Engineer: We have a nanobody and its target, an Arm DNA-binding domain-containing protein from Acinetobacter.

Target sequence: MSRAINRLTALKVKNLKFDESTSNKYTDGDGLYLQINKNGSKYWRMDYTNPITKKRNTLALGVYPTIALEQARKRRDEVKLQLAEGKDPASERDSKREQAKLVVYQKVC

Starting nanobody: QVQLVETGGGLVQPGGSLRLSCTASGFTLINNDITWYRQAPGKQRELVAVIIVVFGDTNYTDSVRGRFTISRDNTKNMVYLQMNSLKPEDTAVYYCNVFDSDSWGQGTQVTVSS

A model of the two together, with the target as the first chain:
């Protein structure tokens, strides 16, 4: 069974290093990527379209290794469900099913 | 342009407490992981605490775990570092920043003198 997502492996994430010659952005799919900083730190981000404003936005999903690949994917999938419902994950809208996983307050830039 | 401003530093006796504040102009803290760093004279800047603002998850360097607490106030677009049981070795300039930024503010001086 083929997947257009889940392109990274745990081993690749562990071994990736900052490289001045690249973007240091490694896509897993559906907007999730690993960003590697100049100091070697690894950071989960998700690009998405705000379903209310229709503007592109980026959400920080965590810092590796505190948030491992599978946890980052879980957070991506939770954000995808909110987007499918027409919700902005960075908004403080009333959703009791989100409180343990996503507490959101946003100023739009 | 991202601009972060650190406040709340000062002179305190060992065992005392201070609360540092990190405020932002021109961007949304909730979309970012915010990190407190510190730099003592003659030393490299070191990570102290991080908060994943959207989820509220935190982590700490070992030397401050149990004494320092990083937190957020989303209604004020602020991140805090509560520092308890301060020790002379905590003396440093403290900075907040987004995780991958090379831009540093002035920082706020914390001095713990015996």
């Amino acid at each position: 069974m083929s997947r257009a997502i889940n392109r990274l492996t745990a081993l690749k994430v562990k071994n990736l290093k900052f490289d001045e010659s690249t973007s240091n952005k490694y896509t897993d799919g559906d907007g999730l990527y690993l960003q590697i900083n100049k100091n070697g730190s690894k950071y989960w981000r998700m690009d998405y379209t705000n379903p209310i404003t229709k503007k592109r936005n980026t959400l920080a999903l965590g810092v590796y290794p505190t948030i491992a690949l599978e946890q980052a994917r879980k957070r991506r999938d939770e954000v995808k469900l909110q987007l499918a419902e027409g919700k902005d994950p960075a908004s403080e809208r009333d959703s009791k099913r989100e409180q343990a996983k996503l507490v959101v307050y946003q100023k739009v830039c | 342009q991202v601009q972060l401003v650190e406040t709340g530093g000062g002179l305190v006796q060992p065992g005392g407490s201070l609360r540092l504040s990190c405020t932002a102009s021109g961007f949304t803290l909730i979309n970012n992981d915010i990190t407190w760093y510190r730099q003592a004279p003659g030393k490299q800047r070191e990570l102290v605490a991080v908060i994943i603002v959207v989820f509220g998850d935190t982590n700490y360097t070992d030397s401050v775990r149990g004494r320092f607490t990083i937190s957020r106030d989303n209604t004020k677009n602020m991140v805090y570092l509560q520092m308890n049981s301060l020790k002379p070795e905590d003396t440093a300039v403290y900075y907040c920043n987004v995780f991958d930024s090379d831009s540093w503010g002035q920082g706020t001086q914390v001095t713990v003198s015996s």

How does this design sit on the target?

Analyst: It has no reliably predicted position. All structures and effects here are computed, and none is confirmed by experiment. Numbering runs sequentially along each chain, without an antibody scheme.

Engineer: Take the binder replacements Phe27→Leu, Asn32→Asp and Asp33→Ser in CDR1, with Asp57→Glu in CDR2. None of the old residues has dependable contacts. Is the set harmful or helpful to the complex?

Analyst: Harmful, by prediction. The placement stays uncertain, so contacts offer no explanation.

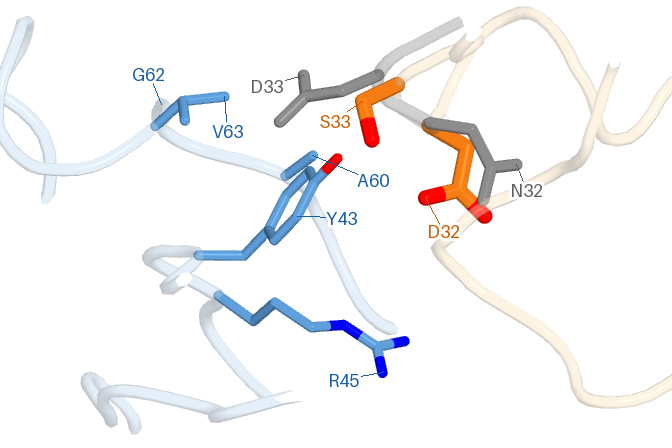
Asp33→Ser and Asn32→Asp, with old side chains gray, new ones orange, and target Tyr43, Arg45 and Ala60 blue. Dashes in these pictures mark polar contacts in a single prediction; some don't hold up in repeat predictions, and the text doesn't count them.

Engineer: Is binding enhanced by Asp57→Tyr alone, where the aspartate has no established partner?

Analyst: No, predicted binding is diminished. Losing the negative charge or adding a ring may matter, but neither structure is reliable enough to say.

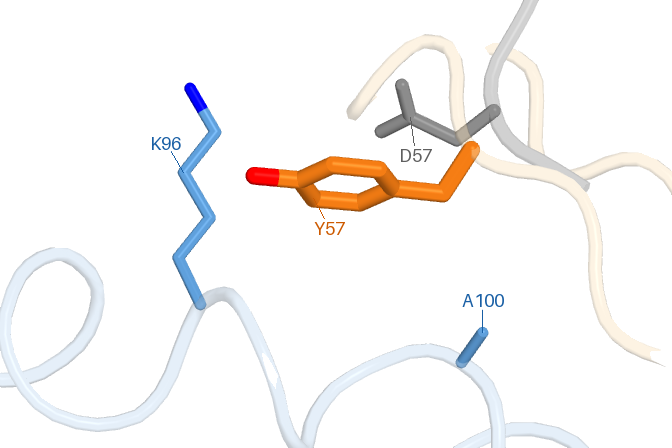
Asp57→Tyr with target Lys96 and Ala100, the old binder laid onto the new pose.

Engineer: What's the likely effect of Val54→Asp, at a CDR2 position whose contacts are also unknown?

Analyst: Likely a loss in binding. No clear pose emerges, so a preference for a nonpolar side chain here is only a guess.

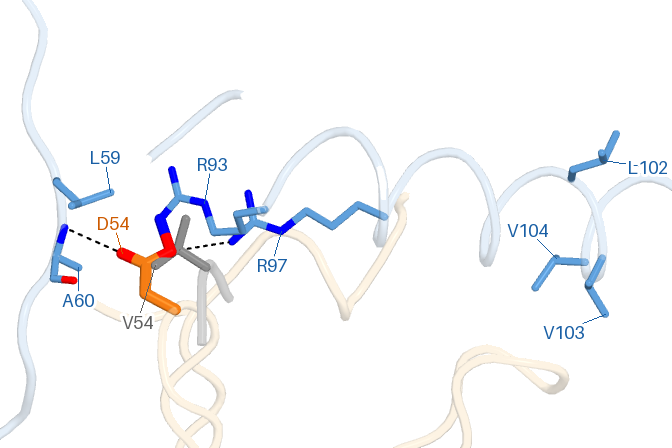
Val54→Asp with target Leu59, Ala60, Arg93 and Arg97.

Engineer: Suppose Phe27→His and Phe55→Met were present, with Phe99→Pro and Asp100→Thr in CDR3, all at positions without defined contacts. Would this become a poorer binder?

Analyst: Yes, a poorer one is predicted. Its position remains unresolved, and no single replacement can be blamed.

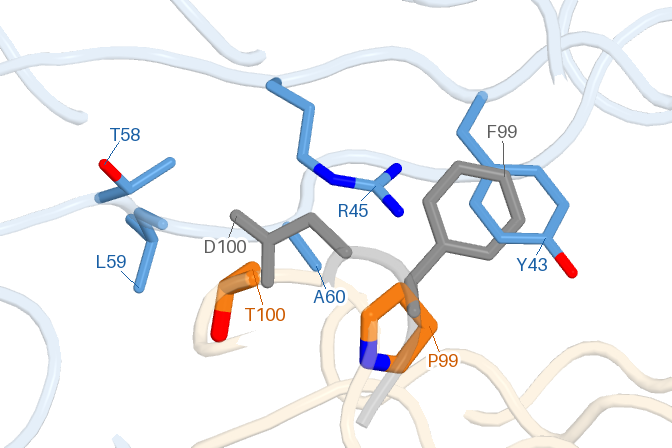
Phe99→Pro and Asp100→Thr with target Tyr43, Arg45 and Thr58, the old binder laid onto the new pose.

Engineer: Asn59 in CDR2 has no assignable partner either. Is Asn59→Tyr harmful or helpful?

Analyst: Neither; the computed effect is roughly neutral, with no trustworthy interface to interpret. The starting sequence remains the working design.

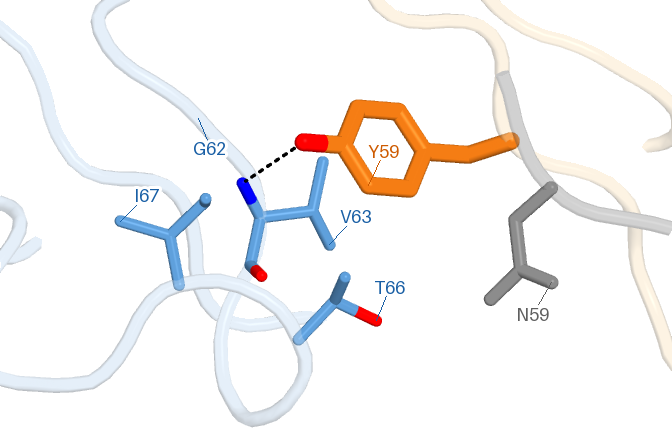
Asn59→Tyr with target Val63, Thr66 and Ile67.

Engineer: Is binding enhanced by Asn31→Gly in CDR1, where the asparagine's surroundings are uncertain?

Analyst: Yes, predicted binding is enhanced, and this becomes the working design. The binder now takes a definite position, with the Gly31 backbone hydrogen-bonded to the backbone of target Ala60. Glycine has no side chain and allows unusual backbone angles, which probably lets the loop lie against that target strand.

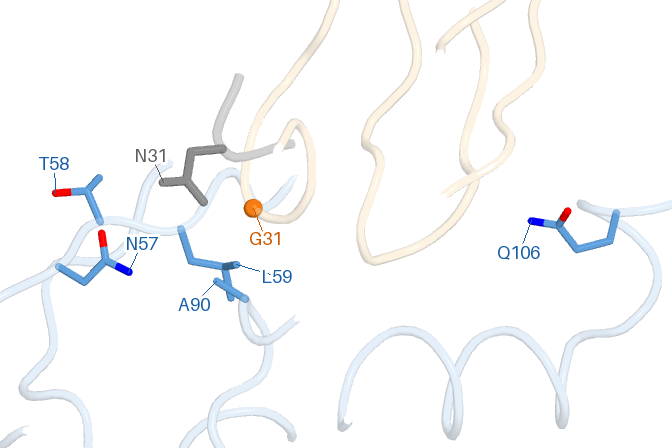
Asn31→Gly with target Asn57, Thr58, Leu59 and Ala90.

Engineer: Binder Asp33 now rests against target Tyr43 and Ala60 and forms a salt bridge with target Arg45. What's the likely effect of Asp33→Glu?

Analyst: Likely a gain in binding, so it is carried forward. Glu33 keeps the same partners, although binder Phe99 loses contact with target Arg45. The extra methylene may let the carboxylate meet the arginine with less strain.

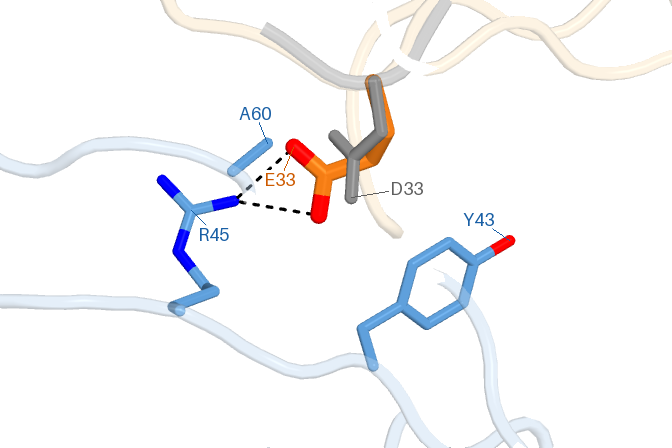
Asp33→Glu with target Tyr43, Arg45 and Ala60.

Engineer: Asp102 in CDR3 pairs with target Lys38. Suppose Asp102→Trp were present. Would the binder be poorer?

Analyst: No, it is expected to be about as good, and the working design keeps Asp102. The tryptophan finds no lasting partner, and binder Thr75 leaves target Lys96. Meanwhile, target Arg45 gains packing from binder Phe99 and a salt bridge from binder Asp100, which may offset those losses.

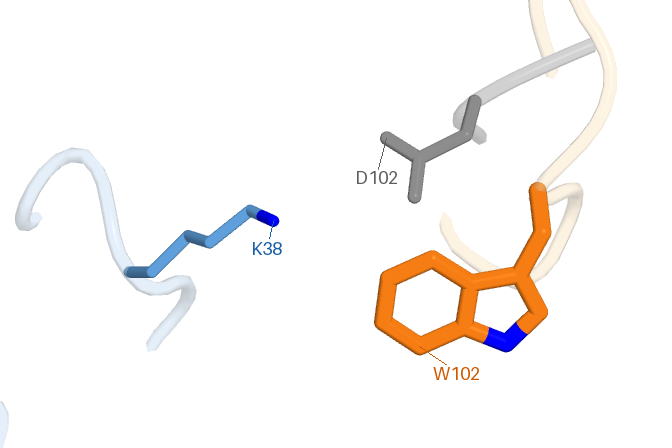
Asp102→Trp with target Lys38.

Engineer: Gly56 in CDR2 makes no consistent contact with the target. Is Gly56→Pro harmful or helpful?

Analyst: Very harmful, in the prediction. The binder loses its defined placement. Proline restricts the backbone, so it may distort a turn that positions neighbouring side chains. A residue can matter without touching the target.

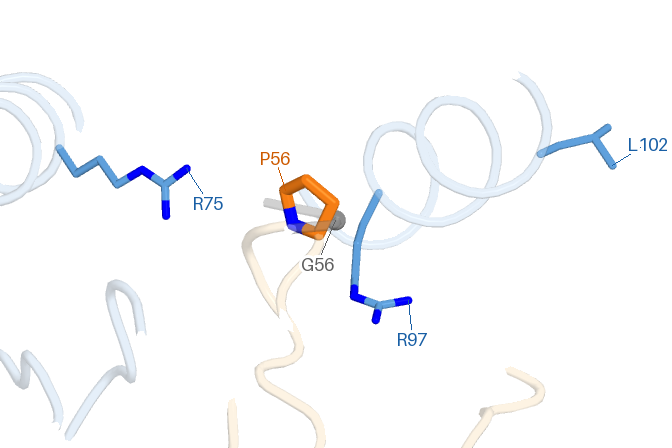
Gly56→Pro with target Arg75, Arg97 and Leu102.

Engineer: Consider Ile30→Val, Gly31→Ser, Ile52→Val and Asp57→Glu together. Ile30 touches target Ala90, Glu92 and Ser95, and Gly31 bonds to target Ala60. Ile52 lies along target Ala60 through Val63, while Asp57 touches target Ile67 and pairs with target Arg75. Is binding enhanced?

Analyst: No, modelled binding is greatly diminished, and no dependable pose remains. Each change looks mild, but together they trim nonpolar packing, remove the glycine and lengthen a salt-bridging side chain. Any of these could be responsible.

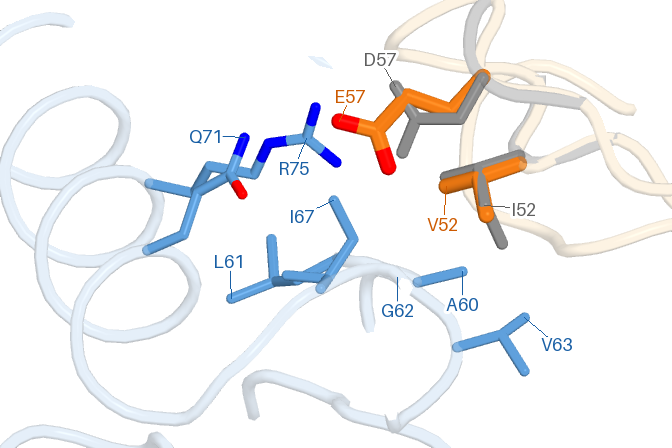
Ile52→Val and Asp57→Glu with target Ala60 through Val63, Ile67 and Arg75, the variant laid onto the earlier pose.

Engineer: Binder Phe99 sits against target Gln35, Asn37 and Tyr43. What's the likely effect of Phe99→Gln?

Analyst: A predicted gain in binding, and Gln99 joins the working design. It lies against target Arg45, while binder Asp100 gains a hydrogen bond to target Asn37. A flexible polar side chain may suit this largely polar patch better than a phenyl ring does.

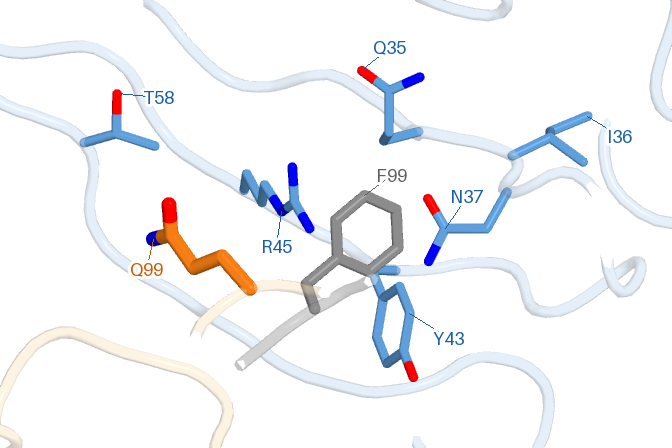
Phe99→Gln with target Gln35, Asn37, Tyr43 and Arg45.

Engineer: Suppose Gly31→Asp, Asn32→Asp, Glu33→Asp and Asp100→Phe were present. Gly31 bonds to target Ala60, which Asn32 only grazes. Glu33 contacts target Tyr43, Arg45 and Ala60, and Asp100 bonds to target Asn37. Would the binder be poorer?

Analyst: Yes, it is predicted to be far poorer, with no settled position. The variant undoes the favourable replacements at 31 and 33, clusters negative charge in CDR1 and removes a hydrogen-bonding group from CDR3. These are plausible causes, but their shares cannot be separated.

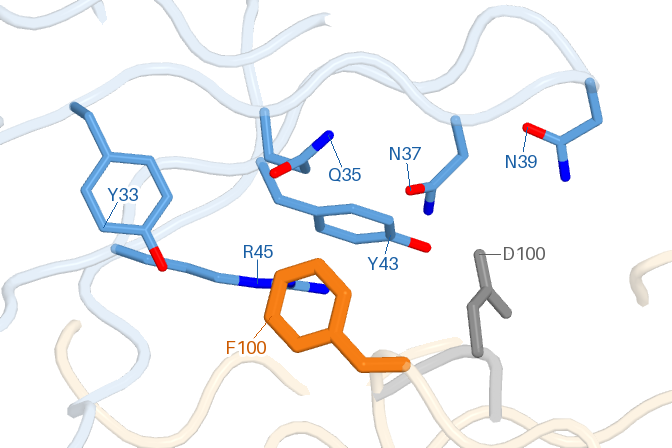
Asp100→Phe with target Asn37, Tyr43 and Arg45, the variant laid onto the earlier pose.

Engineer: Take Leu29→Ile, Ile30→Ser, Val54→Leu and Thr58→Ala. Binder Leu29 and Thr58 have no persistent target contacts, Ile30 touches target Ala90 and Glu92, and Val54 touches target Leu59. Is the combination harmful or helpful?

Analyst: Helpful, as computed, and the whole set is kept. Ser30 hydrogen-bonds to the backbone of target Ala90, and Leu54 reaches target Pro89 as well as Leu59. Ile29 and Ala58 still lack regular partners. The new bond and broader nonpolar packing could explain the gain, though no replacement is isolated.

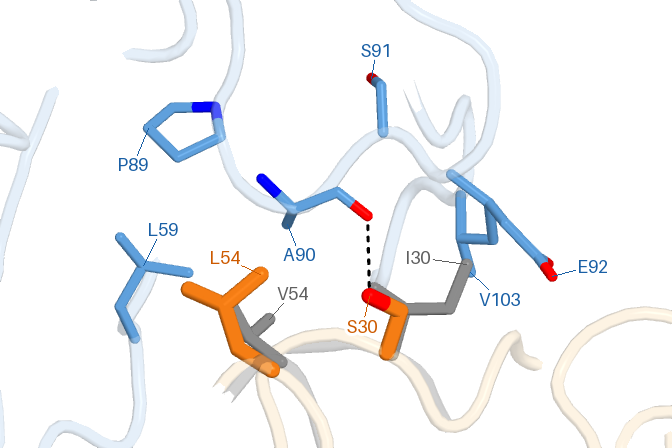
Ile30→Ser and Val54→Leu with target Leu59, Pro89, Ala90 and Glu92.

Engineer: In this working design, Asp57 lies against target Ile67 and forms a salt bridge with target Arg75. Is binding enhanced by Asp57→Tyr in this setting?

Analyst: No, predicted binding falls sharply, and the pose becomes unreliable. Tyrosine is bulkier and cannot supply the charge that pairs with the arginine. Together with its effect on the starting design, this suggests a preference for a compact acidic residue.

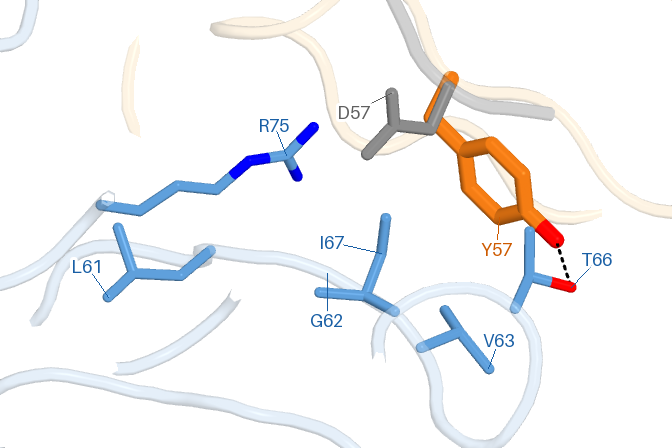
Asp57→Tyr with target Val63, Thr66, Ile67 and Arg75.

Engineer: Binder Asn32 only brushes target Ala60. What's the likely effect of Asn32→Lys?

Analyst: Likely no real change, so Asn32 stays. The lysine makes only glancing contact with target Asn57, Thr58 and Ala60. Neither side chain seems engaged enough to matter much.

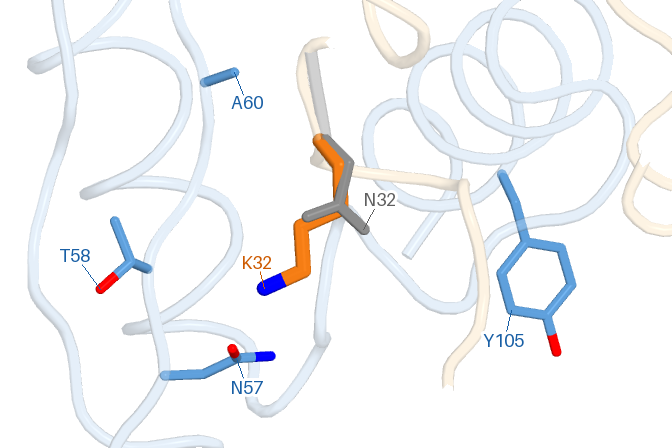
Asn32→Lys with target Asn57, Thr58 and Ala60.

Engineer: Binder Ile52 nestles against target Ala60, Leu61, Gly62 and Val63. Suppose Ile52→Tyr were present. Would the binder be poorer?

Analyst: Yes, a much poorer one is expected, and it can no longer be placed with confidence. Isoleucine probably fits closely against this strand, leaving too little room for an aromatic ring.

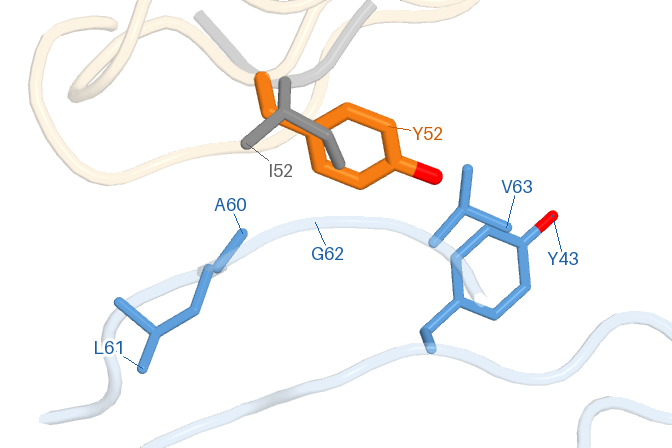
Ile52→Tyr with target Tyr43 and Ala60 through Val63.

Engineer: Which design comes out best overall?

Analyst: The one carrying Leu29→Ile, Ile30→Ser, Asn31→Gly, Asp33→Glu, Val54→Leu, Thr58→Ala and Phe99→Gln. Its predicted binding is far better than the start's, and its interface is confidently modelled.

Its sequence is: QVQLVETGGGLVQPGGSLRLSCTASGFTISGNEITWYRQAPGKQRELVAVIIVLFGDANYTDSVRGRFTISRDNTKNMVYLQMNSLKPEDTAVYYCNVQDSDSWGQGTQVTVSS

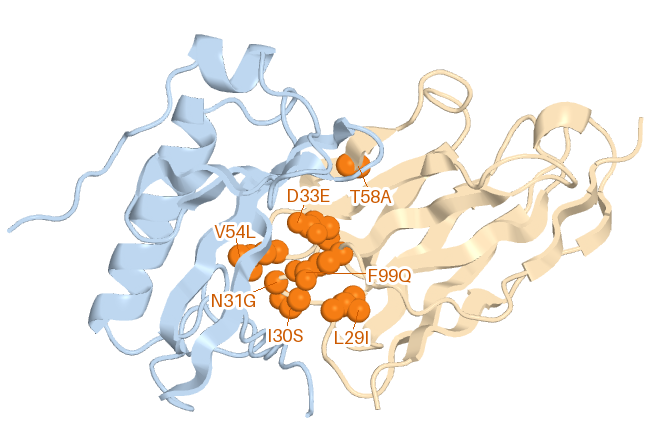
The whole final complex, with the target pale blue, the binder pale orange, and side chains that differ from the start as orange spheres.

Engineer: What does this target want from a binder?

Analyst: The predictions favour a close fit along the target strand from Leu59 to Val63. Binder Gly31 supplies a backbone hydrogen bond, while Ile52 and Leu54 provide medium-sized aliphatic packing. Binder Phe55 adds an aromatic ring against target Leu61 and Arg75.

Around that centre, they favour acidic side chains facing arginines: binder Glu33 and Asp100 with target Arg45, and binder Asp57 with target Arg75. Small polar residues complete the interface, with hydrogen bonds from binder Ser30 to the target Ala90 backbone, binder Asp100 to target Asn37, and binder Asn59 to target Thr66.

Binder positions 32 and 102 each tolerate a very different residue, without gain. The predictions argue against proline at 56, tyrosine at 52 or 57 and, judging from the starting design, aspartate at 54. They also favour keeping glycine at 31, although only the comparison with asparagine isolates that position.